# Minibinder design against a Betaproteobacteria response regulator receiver protein

The target is a response regulator receiver protein from Betaproteobacteria, possibly a single domain of it.

Target sequence: MTLTYQDRTIERVRLIDDNAEVRQTYRYPVEELEIAAEEVIGPIVDISTLLATFDKAHDAVICDFNLKVKNYSTINGDEIVSGLYKNNFPAVLCTRIDKHLPEAIRRSRRHIPVVISPSDLSSETLENAFQTCVAEFKGNFSPIRRPWKTLIRIEGGELLGNGDLIQVNAIIPEWSPSILVSFEWRINHNAALINVRDRLAKGEIVRLYATVNVGAEDADDLFVEDWSLSK

Starting binder: SNKEIANRLFEEAAKTSDAEKALKLVDEGFKYYIPQGGIMHGLIEKLSELKENGEYETLAKIAKLLIKYNPGLKYQIEDEF

Co-folded model of the target and the binder:
Amino acid sequence: MTLTYQDRTIERVRLIDDNAEVRQTYRYPVEELEIAAEEVIGPIVDISTLLATFDKAHDAVICDFNLKVKNYSTINGDEIVSGLYKNNFPAVLCTRIDKHLPEAIRRSRRHIPVVISPSDLSSETLENAFQTCVAEFKGNFSPIRRPWKTLIRIEGGELLGNGDLIQVNAIIPEWSPSILVSFEWRINHNAALINVRDRLAKGEIVRLYATVNVGAEDADDLFVEDWSLSK
Amino acid sequence: SNKEIANRLFEEAAKTSDAEKALKLVDEGFKYYIPQGGIMHGLIEKLSELKENGEYETLAKIAKLLIKYNPGLKYQIEDEF
Repeated sequence: MTLTYQDRTIERVRLIDDNAEVRQTYRYPVEELEIAAEEVIGPIVDISTLLATFDKAHDAVICDFNLKVKNYSTINGDEIVSGLYKNNFPAVLCTRIDKHLPEAIRRSRRHIPVVISPSDLSSETLENAFQTCVAEFKGNFSPIRRPWKTLIRIEGGELLGNGDLIQVNAIIPEWSPSILVSFEWRINHNAALINVRDRLAKGEIVRLYATVNVGAEDADDLFVEDWSLSK
Repeated sequence: SNKEIANRLFEEAAKTSDAEKALKLVDEGFKYYIPQGGIMHGLIEKLSELKENGEYETLAKIAKLLIKYNPGLKYQIEDEF
């Protein structure tokens, strides 16, 4: 009736999906682990209100990605999972993995250790996902997820939306000498990035430091955060 | 494959406490493949190990090889080492 990893006990898994029938399918692997399953009916107003309904010590989460439908949620699953992770809730993103997902979640990926396709969701994959979260909360990262401060060479960027979001193309030399990686940044939210837009518009190559999981095998699994002008 | 041969050499270079052997292994590995990802990161960690152990001549030689085959590392390596 509980699942314990190290000193963390999970007694309840919250099920977050706009579709009630999908929430029922999430129940099976949770119940196989002999843990309580409880649906989140919604509406989800914001992350703070959602967190107030959770048991900080014993709750974990399965969450879908596309939730801004039919007034179910104001935020999508990448924001929910990353917010829960930052508050030490074991959380897994359960969604179809297509060619658009990596870029869509990259800025949150530091706080999304595991993405599981619905077809791969089982008691085993779910248990492994929660174990990964708890290990990371204690600073224990696998080599492919370990954060490392490294140089990033930004070679170009394009403004998106109303100009507060930029898509950049960069080389991370420690990861690969030649493969470009795309990131989406919200410039106004990071002091290190305030003048990057103007420098890129002038045709400058910009070098910054950031925290990257340089041990990842695929560009799709990279996260990038904590930008700074120096090491 | 060349990649597999090189990666085995680079992994052994990262593990050995013998600085001269590490240099030989790195030099040989680059004859087969340019490492990326976790293998390249392990070589950067090796530079830190050599610096901490006072192996400055070997550090400089390995750093030159890394920059030769991955010029993008020059700024980072010169800043740190």

All structures and binding outcomes described here are computational predictions, and none comes from an assay.

## Trial 1: His41Arg

Summary for His41Arg: a large predicted setback. In helix 3 of the binder, His41 had rested against the target's Trp148 and Val214 and hydrogen-bonded to its Glu174. Arginine could in principle pair with that glutamate, but the variant could not be placed reliably on the target. The longer side chain may have fitted poorly in this version of the binder. The starting design remained the running best.

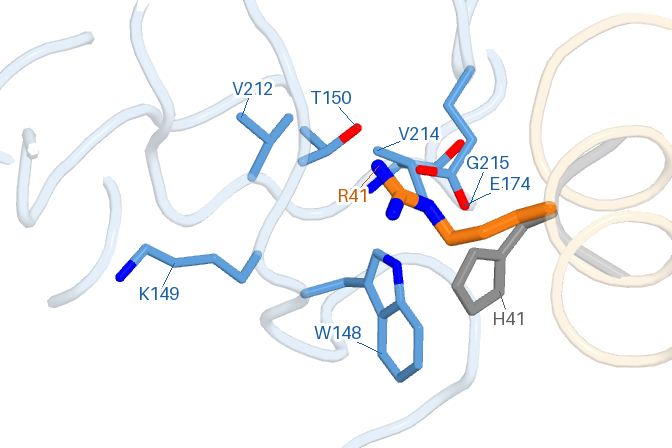
His41Arg on the earlier pose, with the old side chain gray, the new one orange and target residues, including Trp148, Glu174 and Val214, blue. Only one of the repeated predictions is pictured each time, with dashes for its possible hydrogen bonds; only those that persist from model to model count as bonds in the text.

## Trial 2: Gly37Leu

Predicted binding by the Gly37Leu variant trailed that of the running best by a wide margin. Gly37, in a binder loop, had formed a backbone-to-backbone hydrogen bond with the target's Trp175. Such a bond brings the main chains close together, probably leaving little room for a side chain. With leucine there, no dependable binding mode emerged, and glycine stayed.

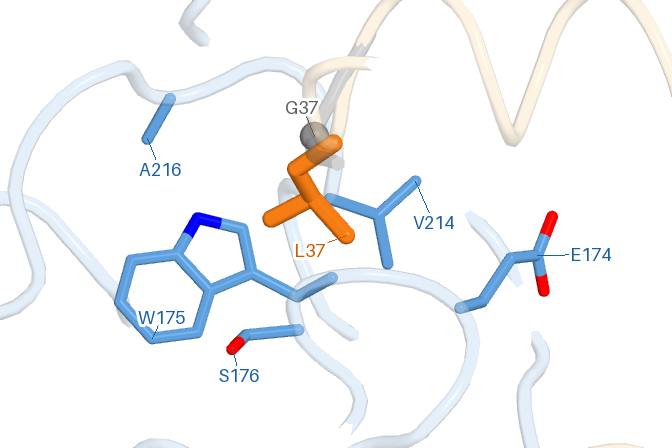
Gly37Leu on the earlier pose, beside target residues Glu174, Trp175 and Ser176.

## Trial 3: Ile34Val

Versus the running best, Ile34Val was predicted to bind better. This binder loop position only grazed the target's Pro177, both before and after the side chain was shortened. Elsewhere, the binder's Glu45 gained a salt bridge to the target's Arg146. The smaller residue may have let the binder settle differently, but its own contacts did not explain the gain. Val34 was carried forward.

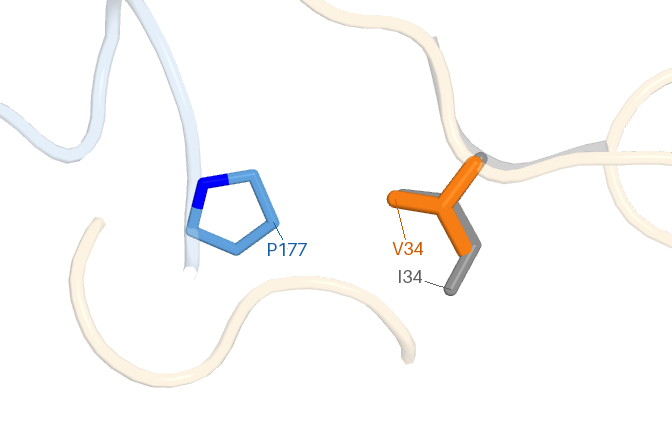
Ile34Val beside the target's Pro177.

## Trial 4: Ser17Thr/His41Arg/Ile44Phe/Gly72Asp

Summary for Ser17Thr/His41Arg/Ile44Phe/Gly72Asp: a predicted improvement. In the binder's helix 5, Gly72 had only brushed the target. Asp72 lay against the target's Arg153 and Pro173 and formed salt bridges with Arg153 and Arg207, bringing a negative charge to a positive patch.

Arg41 kept the histidine's packing on the target's Trp148 and Val214. It replaced hydrogen bonds to Arg146 and Glu174 with a salt bridge to Glu174, although it also came near the like charge of Lys231. Phe44 leaned on Glu174 as isoleucine had, and binder loop position 17 made no lasting contact with either side chain.

The binder also gained hydrogen bonds from Gly37 and Gln76 to the backbones of the target's Glu174 and Leu151, respectively. Its Glu45 lost the bridge to Arg146, and its Leu73 left Glu174. No single mutation could be credited, but His41Arg, so damaging in trial 1, was evidently tolerated in this setting. The combined variant became the running best.

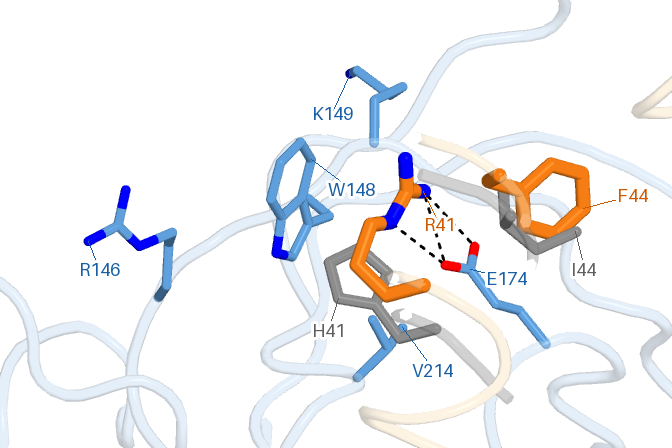
His41Arg and Ile44Phe near target residues Arg146, Trp148, Glu174 and Val214.

## Trial 5: Val34Leu/Arg41Ile/Tyr75Ile/Asp79Leu

Binding by the Val34Leu/Arg41Ile/Tyr75Ile/Asp79Leu variant was predicted to fall far below that of the running best. Leu34 still only skimmed the target's Pro177. Ile41 kept the packing on Trp148 and Val214 but could not pair with Glu174. In helix 5, Ile75 lost the tyrosine's contact with the target's Leu151 and Arg207, and Leu79 lost the aspartate's hydrogen bond to its Tyr209.

Surrounding contacts were reshuffled, with the binder's Glu45 regaining its bridge to Arg146 and its Gln76 losing a hydrogen bond to Thr150. Aliphatic side chains probably could not replace the polar and aromatic ones, though the cost of each was not separated. None was kept.

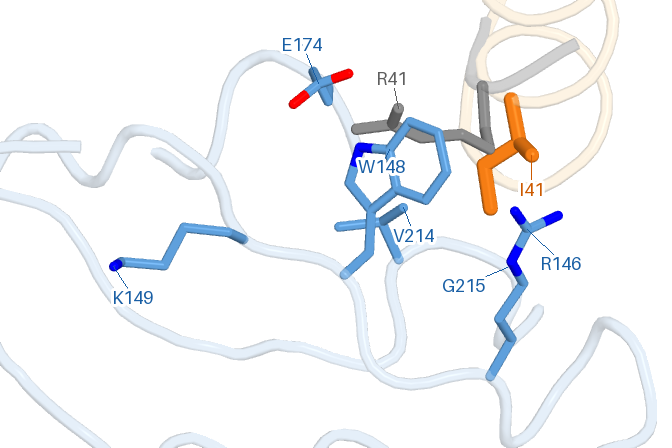
Arg41Ile near target residues Trp148, Glu174 and Val214.

## Trial 6: Glu4Ala

Versus the running best, Glu4Ala was predicted to bind about equally well. Position 4, in the binder's helix 1, made no sustained contact with the target as either residue, consistent with its charge mattering little. The running best retained Glu4.

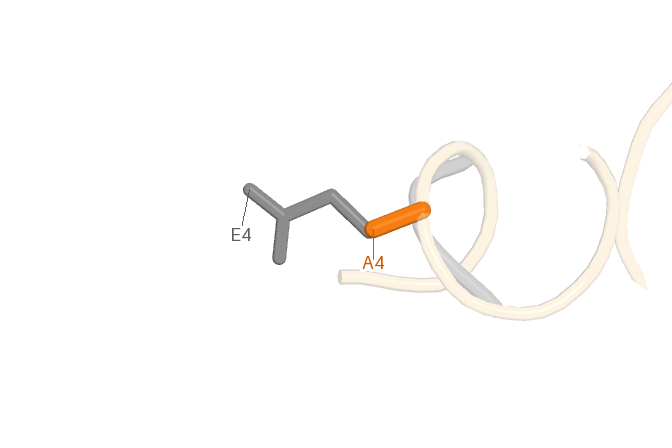
Glu4Ala, with no target residue near enough to be drawn.

## Trial 7: Tyr75His

Summary for Tyr75His: a setback in predicted binding. The binder's Tyr75 had lain across the target's Leu151 and Arg207, whereas histidine made no persistent contact and the binder shifted. Binder residues Val34 and Met40 moved onto the target's Pro177, and Gln36 left that proline to hydrogen-bond with the backbone of Glu217. Gly37 lost its bond to the target's Glu174, and Glu45 came away from Trp148.

Since isoleucine had also lost contact at position 75, the reach and broad face of tyrosine seemed important. Tyr75 stayed.

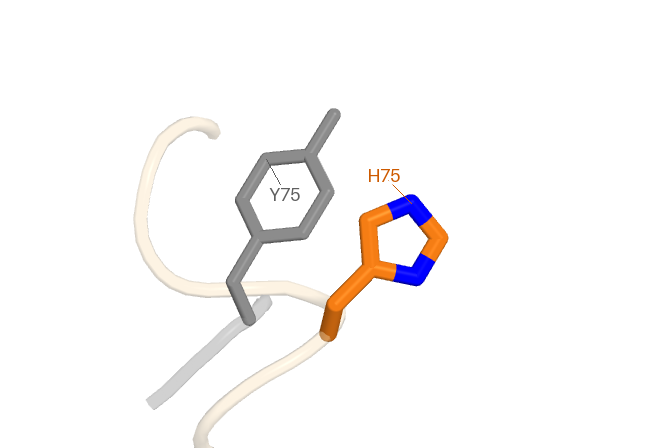
Tyr75His, with the old binder laid onto the new pose and no target residue within drawing distance.

## Trial 8: Gly37Val/Phe44His/Gln76Glu/Glu80Lys

Computed binding by the Gly37Val/Phe44His/Gln76Glu/Glu80Lys variant lagged far behind that of the running best. No trustworthy pose was found, so only the old contacts offered clues. Valine added bulk where Gly37 had bonded to the backbone of the target's Glu174 and Trp175, and histidine changed the ring resting on Glu174.

The binder's Gln76 had hydrogen-bonded to the target's Thr150, Glu174 and Leu151 backbone. Glutamate would lose the amide donor and put one acid beside another. Likewise, Glu80Lys would turn a salt bridge with the target's Lys231 into a repulsion. Any of these could have contributed, and all were discarded.

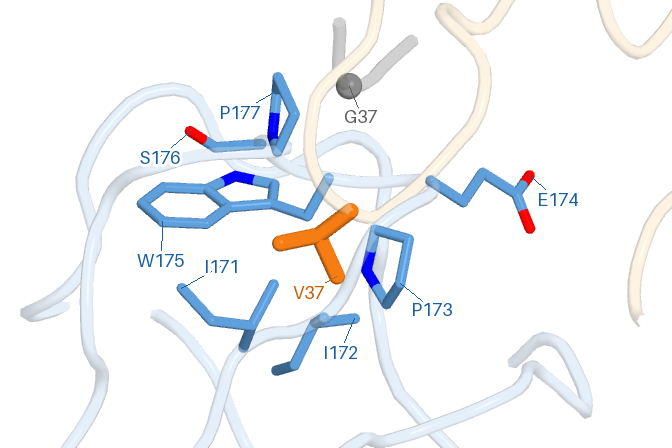
Gly37Val on the earlier pose, against the target segment from Ile171 to Pro177.

## Trial 9: Asp72Asn

Versus the running best, Asp72Asn was predicted to bind far worse. The similarly sized asparagine still sat against the target's Arg153 and Pro173, and it hydrogen-bonded to Arg153 and the backbone of Pro177. However, the salt bridges to Arg153 and Arg207 were gone. The binder's Gln76 also lost its bond to the Leu151 backbone while gaining packing on Glu174.

With shape nearly unchanged, the result pointed to negative charge as the valuable feature of Asp72 in this design. The aspartate was retained.

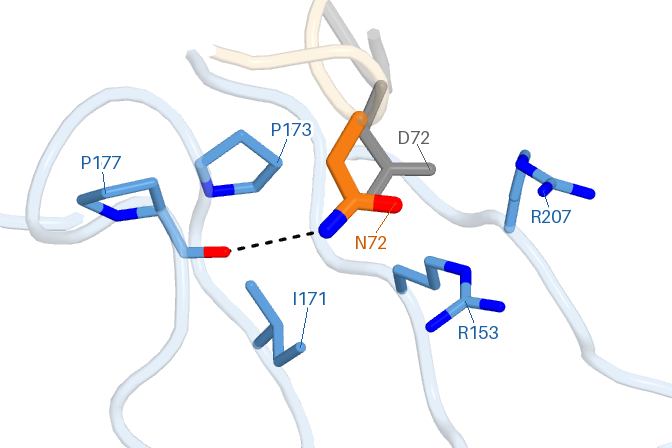
Asp72Asn near target residues Arg153, Pro173, Pro177 and Arg207.

## Trial 10: Met40Lys

Summary for Met40Lys: a severe predicted setback. Met40, in the binder's helix 3, had packed against the target's Glu174. Lysine might seem a natural partner for that acid, yet the variant had no convincing placement. The site probably needed nonpolar packing, and enclosing a charged amine there may have been too costly. Met40 stayed.

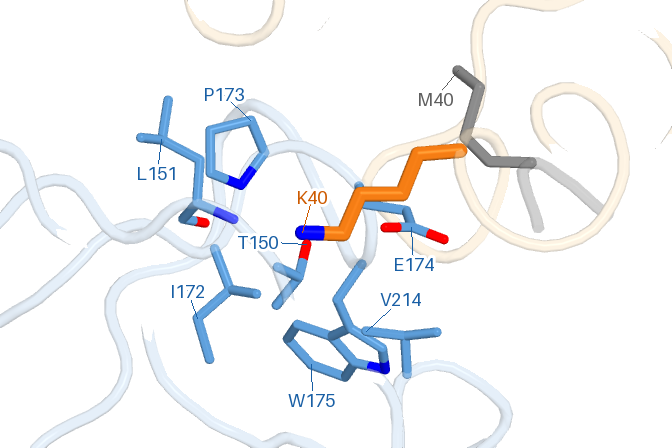
Met40Lys on the earlier pose, near target residues Pro173, Glu174 and Trp175.

## Trial 11: Arg41Lys/Phe44Ile/Asp72Asn/Leu73Met

Predicted binding by the Arg41Lys/Phe44Ile/Asp72Asn/Leu73Met variant fell well short of that of the running best, and its pose was uncertain. Lys41 preserved the charge that had paired with the target's Glu174, Ile44 restored the starting residue, and Met73 offered a more flexible side chain where leucine had met the target's Pro173. Asp72Asn had already been very costly alone, so the result said little about the other substitutions. The running best was unchanged.

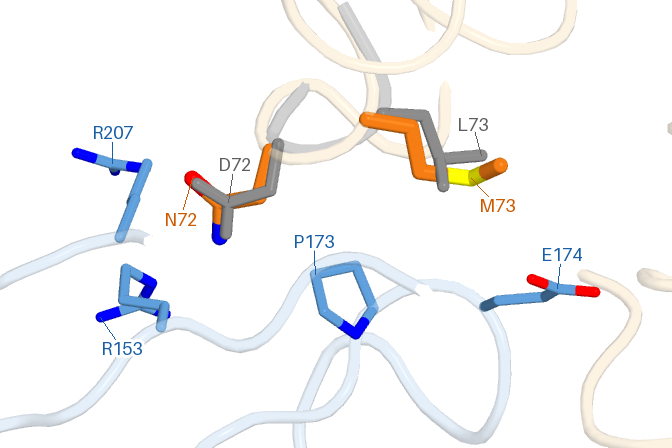
Asp72Asn and Leu73Met on the earlier pose, near target residues Arg153, Pro173, Glu174 and Arg207.

## Trial 12: Gly38Asn/Glu45His/Asp79Trp/Glu80Arg

Versus the running best, Gly38Asn/Glu45His/Asp79Trp/Glu80Arg was expected to bind much worse. In the binder's helix 3, Gly38 had lightly touched the target's Val214 and Gly215, and Glu45 had rested on Trp148. In helix 5, a bulky tryptophan replaced the aspartate bonded to the target's Tyr209, and arginine reversed the charge facing its Lys231. Crowding and repulsion were both plausible, but without a reliable model of the complex they could not be distinguished. The mutations were dropped.

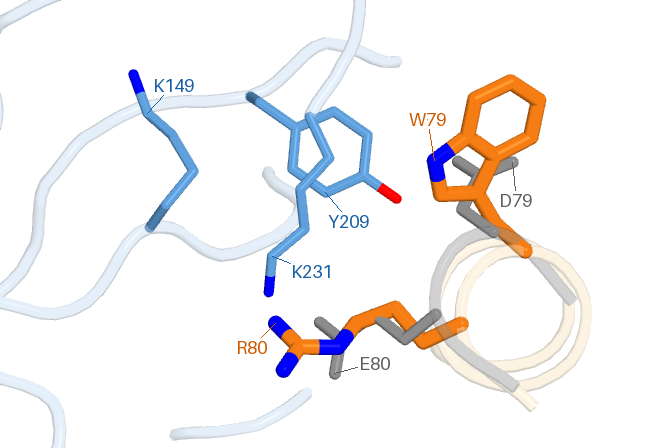
Asp79Trp and Glu80Arg on the earlier pose, near target residues Lys149, Tyr209 and Lys231.

## Trial 13: Gly37Leu

Summary for Gly37Leu: a major predicted setback, as in trial 2. The binder's Gly37 now bonded to the backbone of both Glu174 and Trp175 on the target, and leucine again left the binder without a credible pose. The same result in two backgrounds strengthened the inference that this loop had no room for a bulky side chain. Glycine was kept.

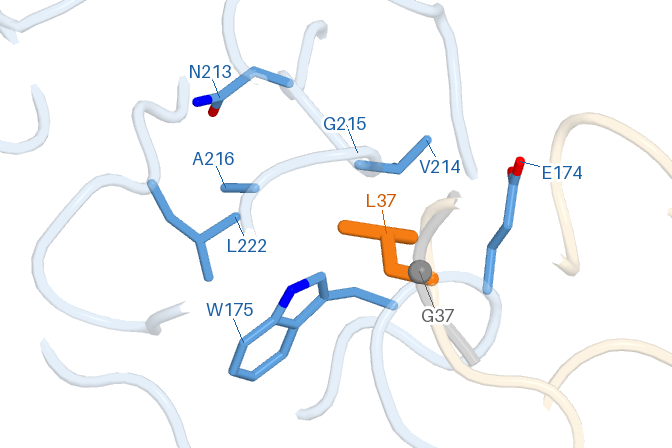
Gly37Leu on the earlier pose, near target residues Glu174, Trp175, Val214 and Gly215.

## Trial 14: Leu73Asn

Modelled binding by the Leu73Asn variant was far weaker than that of the running best. Leu73, in the binder's helix 5, had covered the nonpolar ring of the target's Pro173. With asparagine, no binding mode was well supported. The polar amide may have suited that surface poorly or unsettled the helix, and Leu73 stayed.

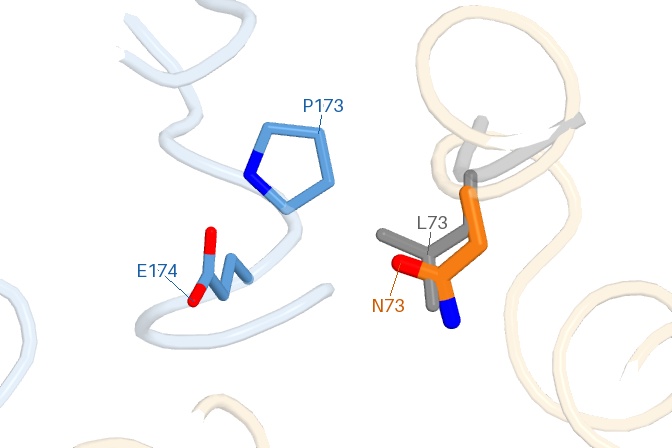
Leu73Asn on the earlier pose, beside target residues Pro173 and Glu174.

## Trial 15: Gln36Ser/Gly38Pro/Met40Phe/Leu73Phe

Versus the running best, Gln36Ser/Gly38Pro/Met40Phe/Leu73Phe was predicted to bind far more weakly and could not be positioned with confidence. Serine shortened a binder loop side chain that had lain along the target's Ser176 and Pro177, while proline constrained the backbone next to the binder's Gly37. The phenylalanines put rigid rings where Met40 and Leu73 had fitted against the target's Glu174 and Pro173. The fit around this target loop was probably disrupted, though no one mutation could be blamed. None was carried forward.

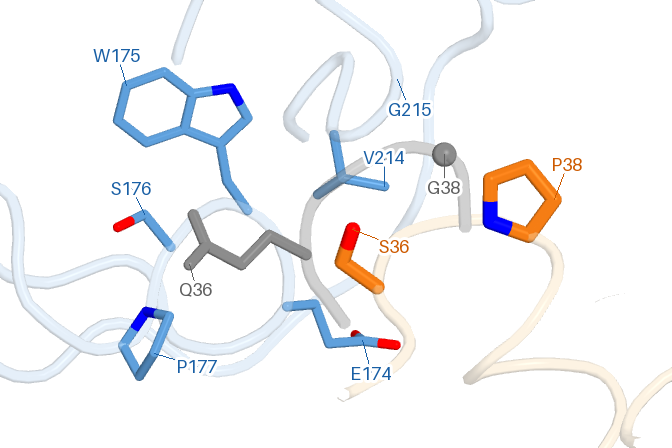
Gln36Ser and Gly38Pro near target residues Glu174 to Pro177, Val214 and Gly215.

## Trial 16: Glu45Ile

Summary for Glu45Ile: a steep decline in predicted binding. The binder's Glu45 had rested on the target's Trp148, and isoleucine, although more hydrophobic, did not maintain that contact. Its shorter, branched side chain may have lacked the reach, but this loss alone did not clearly account for so large a drop. Glu45 was retained.

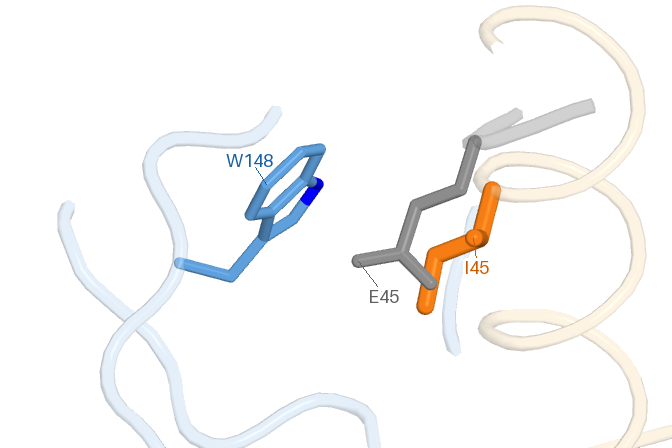
Glu45Ile beside the target's Trp148.

## The final design

The best design came from trial 4 and carried Ser17Thr/Ile34Val/His41Arg/Ile44Phe/Gly72Asp relative to the start. It was predicted to bind far better than the starting design, with a confidently modelled interface.

Final binder: SNKEIANRLFEEAAKTTDAEKALKLVDEGFKYYVPQGGIMRGLFEKLSELKENGEYETLAKIAKLLIKYNPDLKYQIEDEF

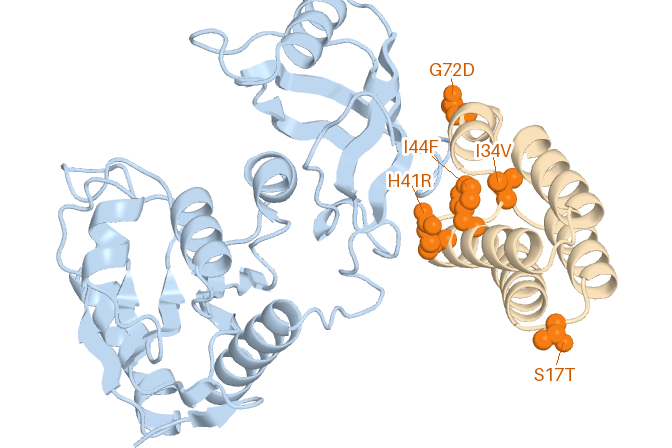
The final complex, with the target pale blue, the binder pale orange and the side chains that differ from the start shown as orange spheres.

## What the predictions favor

The predictions favored a close fit around the target loop from Pro173 to Pro177. On the binder, that meant glycine at 37 for backbone pairing, methionine at 40 against Glu174 and leucine at 73 against Pro173. Binder residues Gln36, Phe44 and Asn70 also contacted this loop, but were not tested individually. Valine was preferred to isoleucine at nearby binder position 34.

Along the target's strands, the clearest preferences were aspartate at binder position 72, facing Arg153 and Arg207, and tyrosine at 75, across Leu151 and Arg207. Glutamate was favored over isoleucine at 45, beside Trp148. With evidence only from combined mutations, the models also supported the hydrogen bonds of binder Gln76, the bond from Asp79 to the target's Tyr209 and the bridge from Glu80 to its Lys231. Binder position 41 packed on Trp148 and Val214 while bonding to Glu174, and arginine suited it only alongside other changes.

The predictions argued against bulk at binder position 37, lysine at 40, asparagine at 73, neutralizing Asp72, shrinking Tyr75 and, less certainly, a positive charge at 80.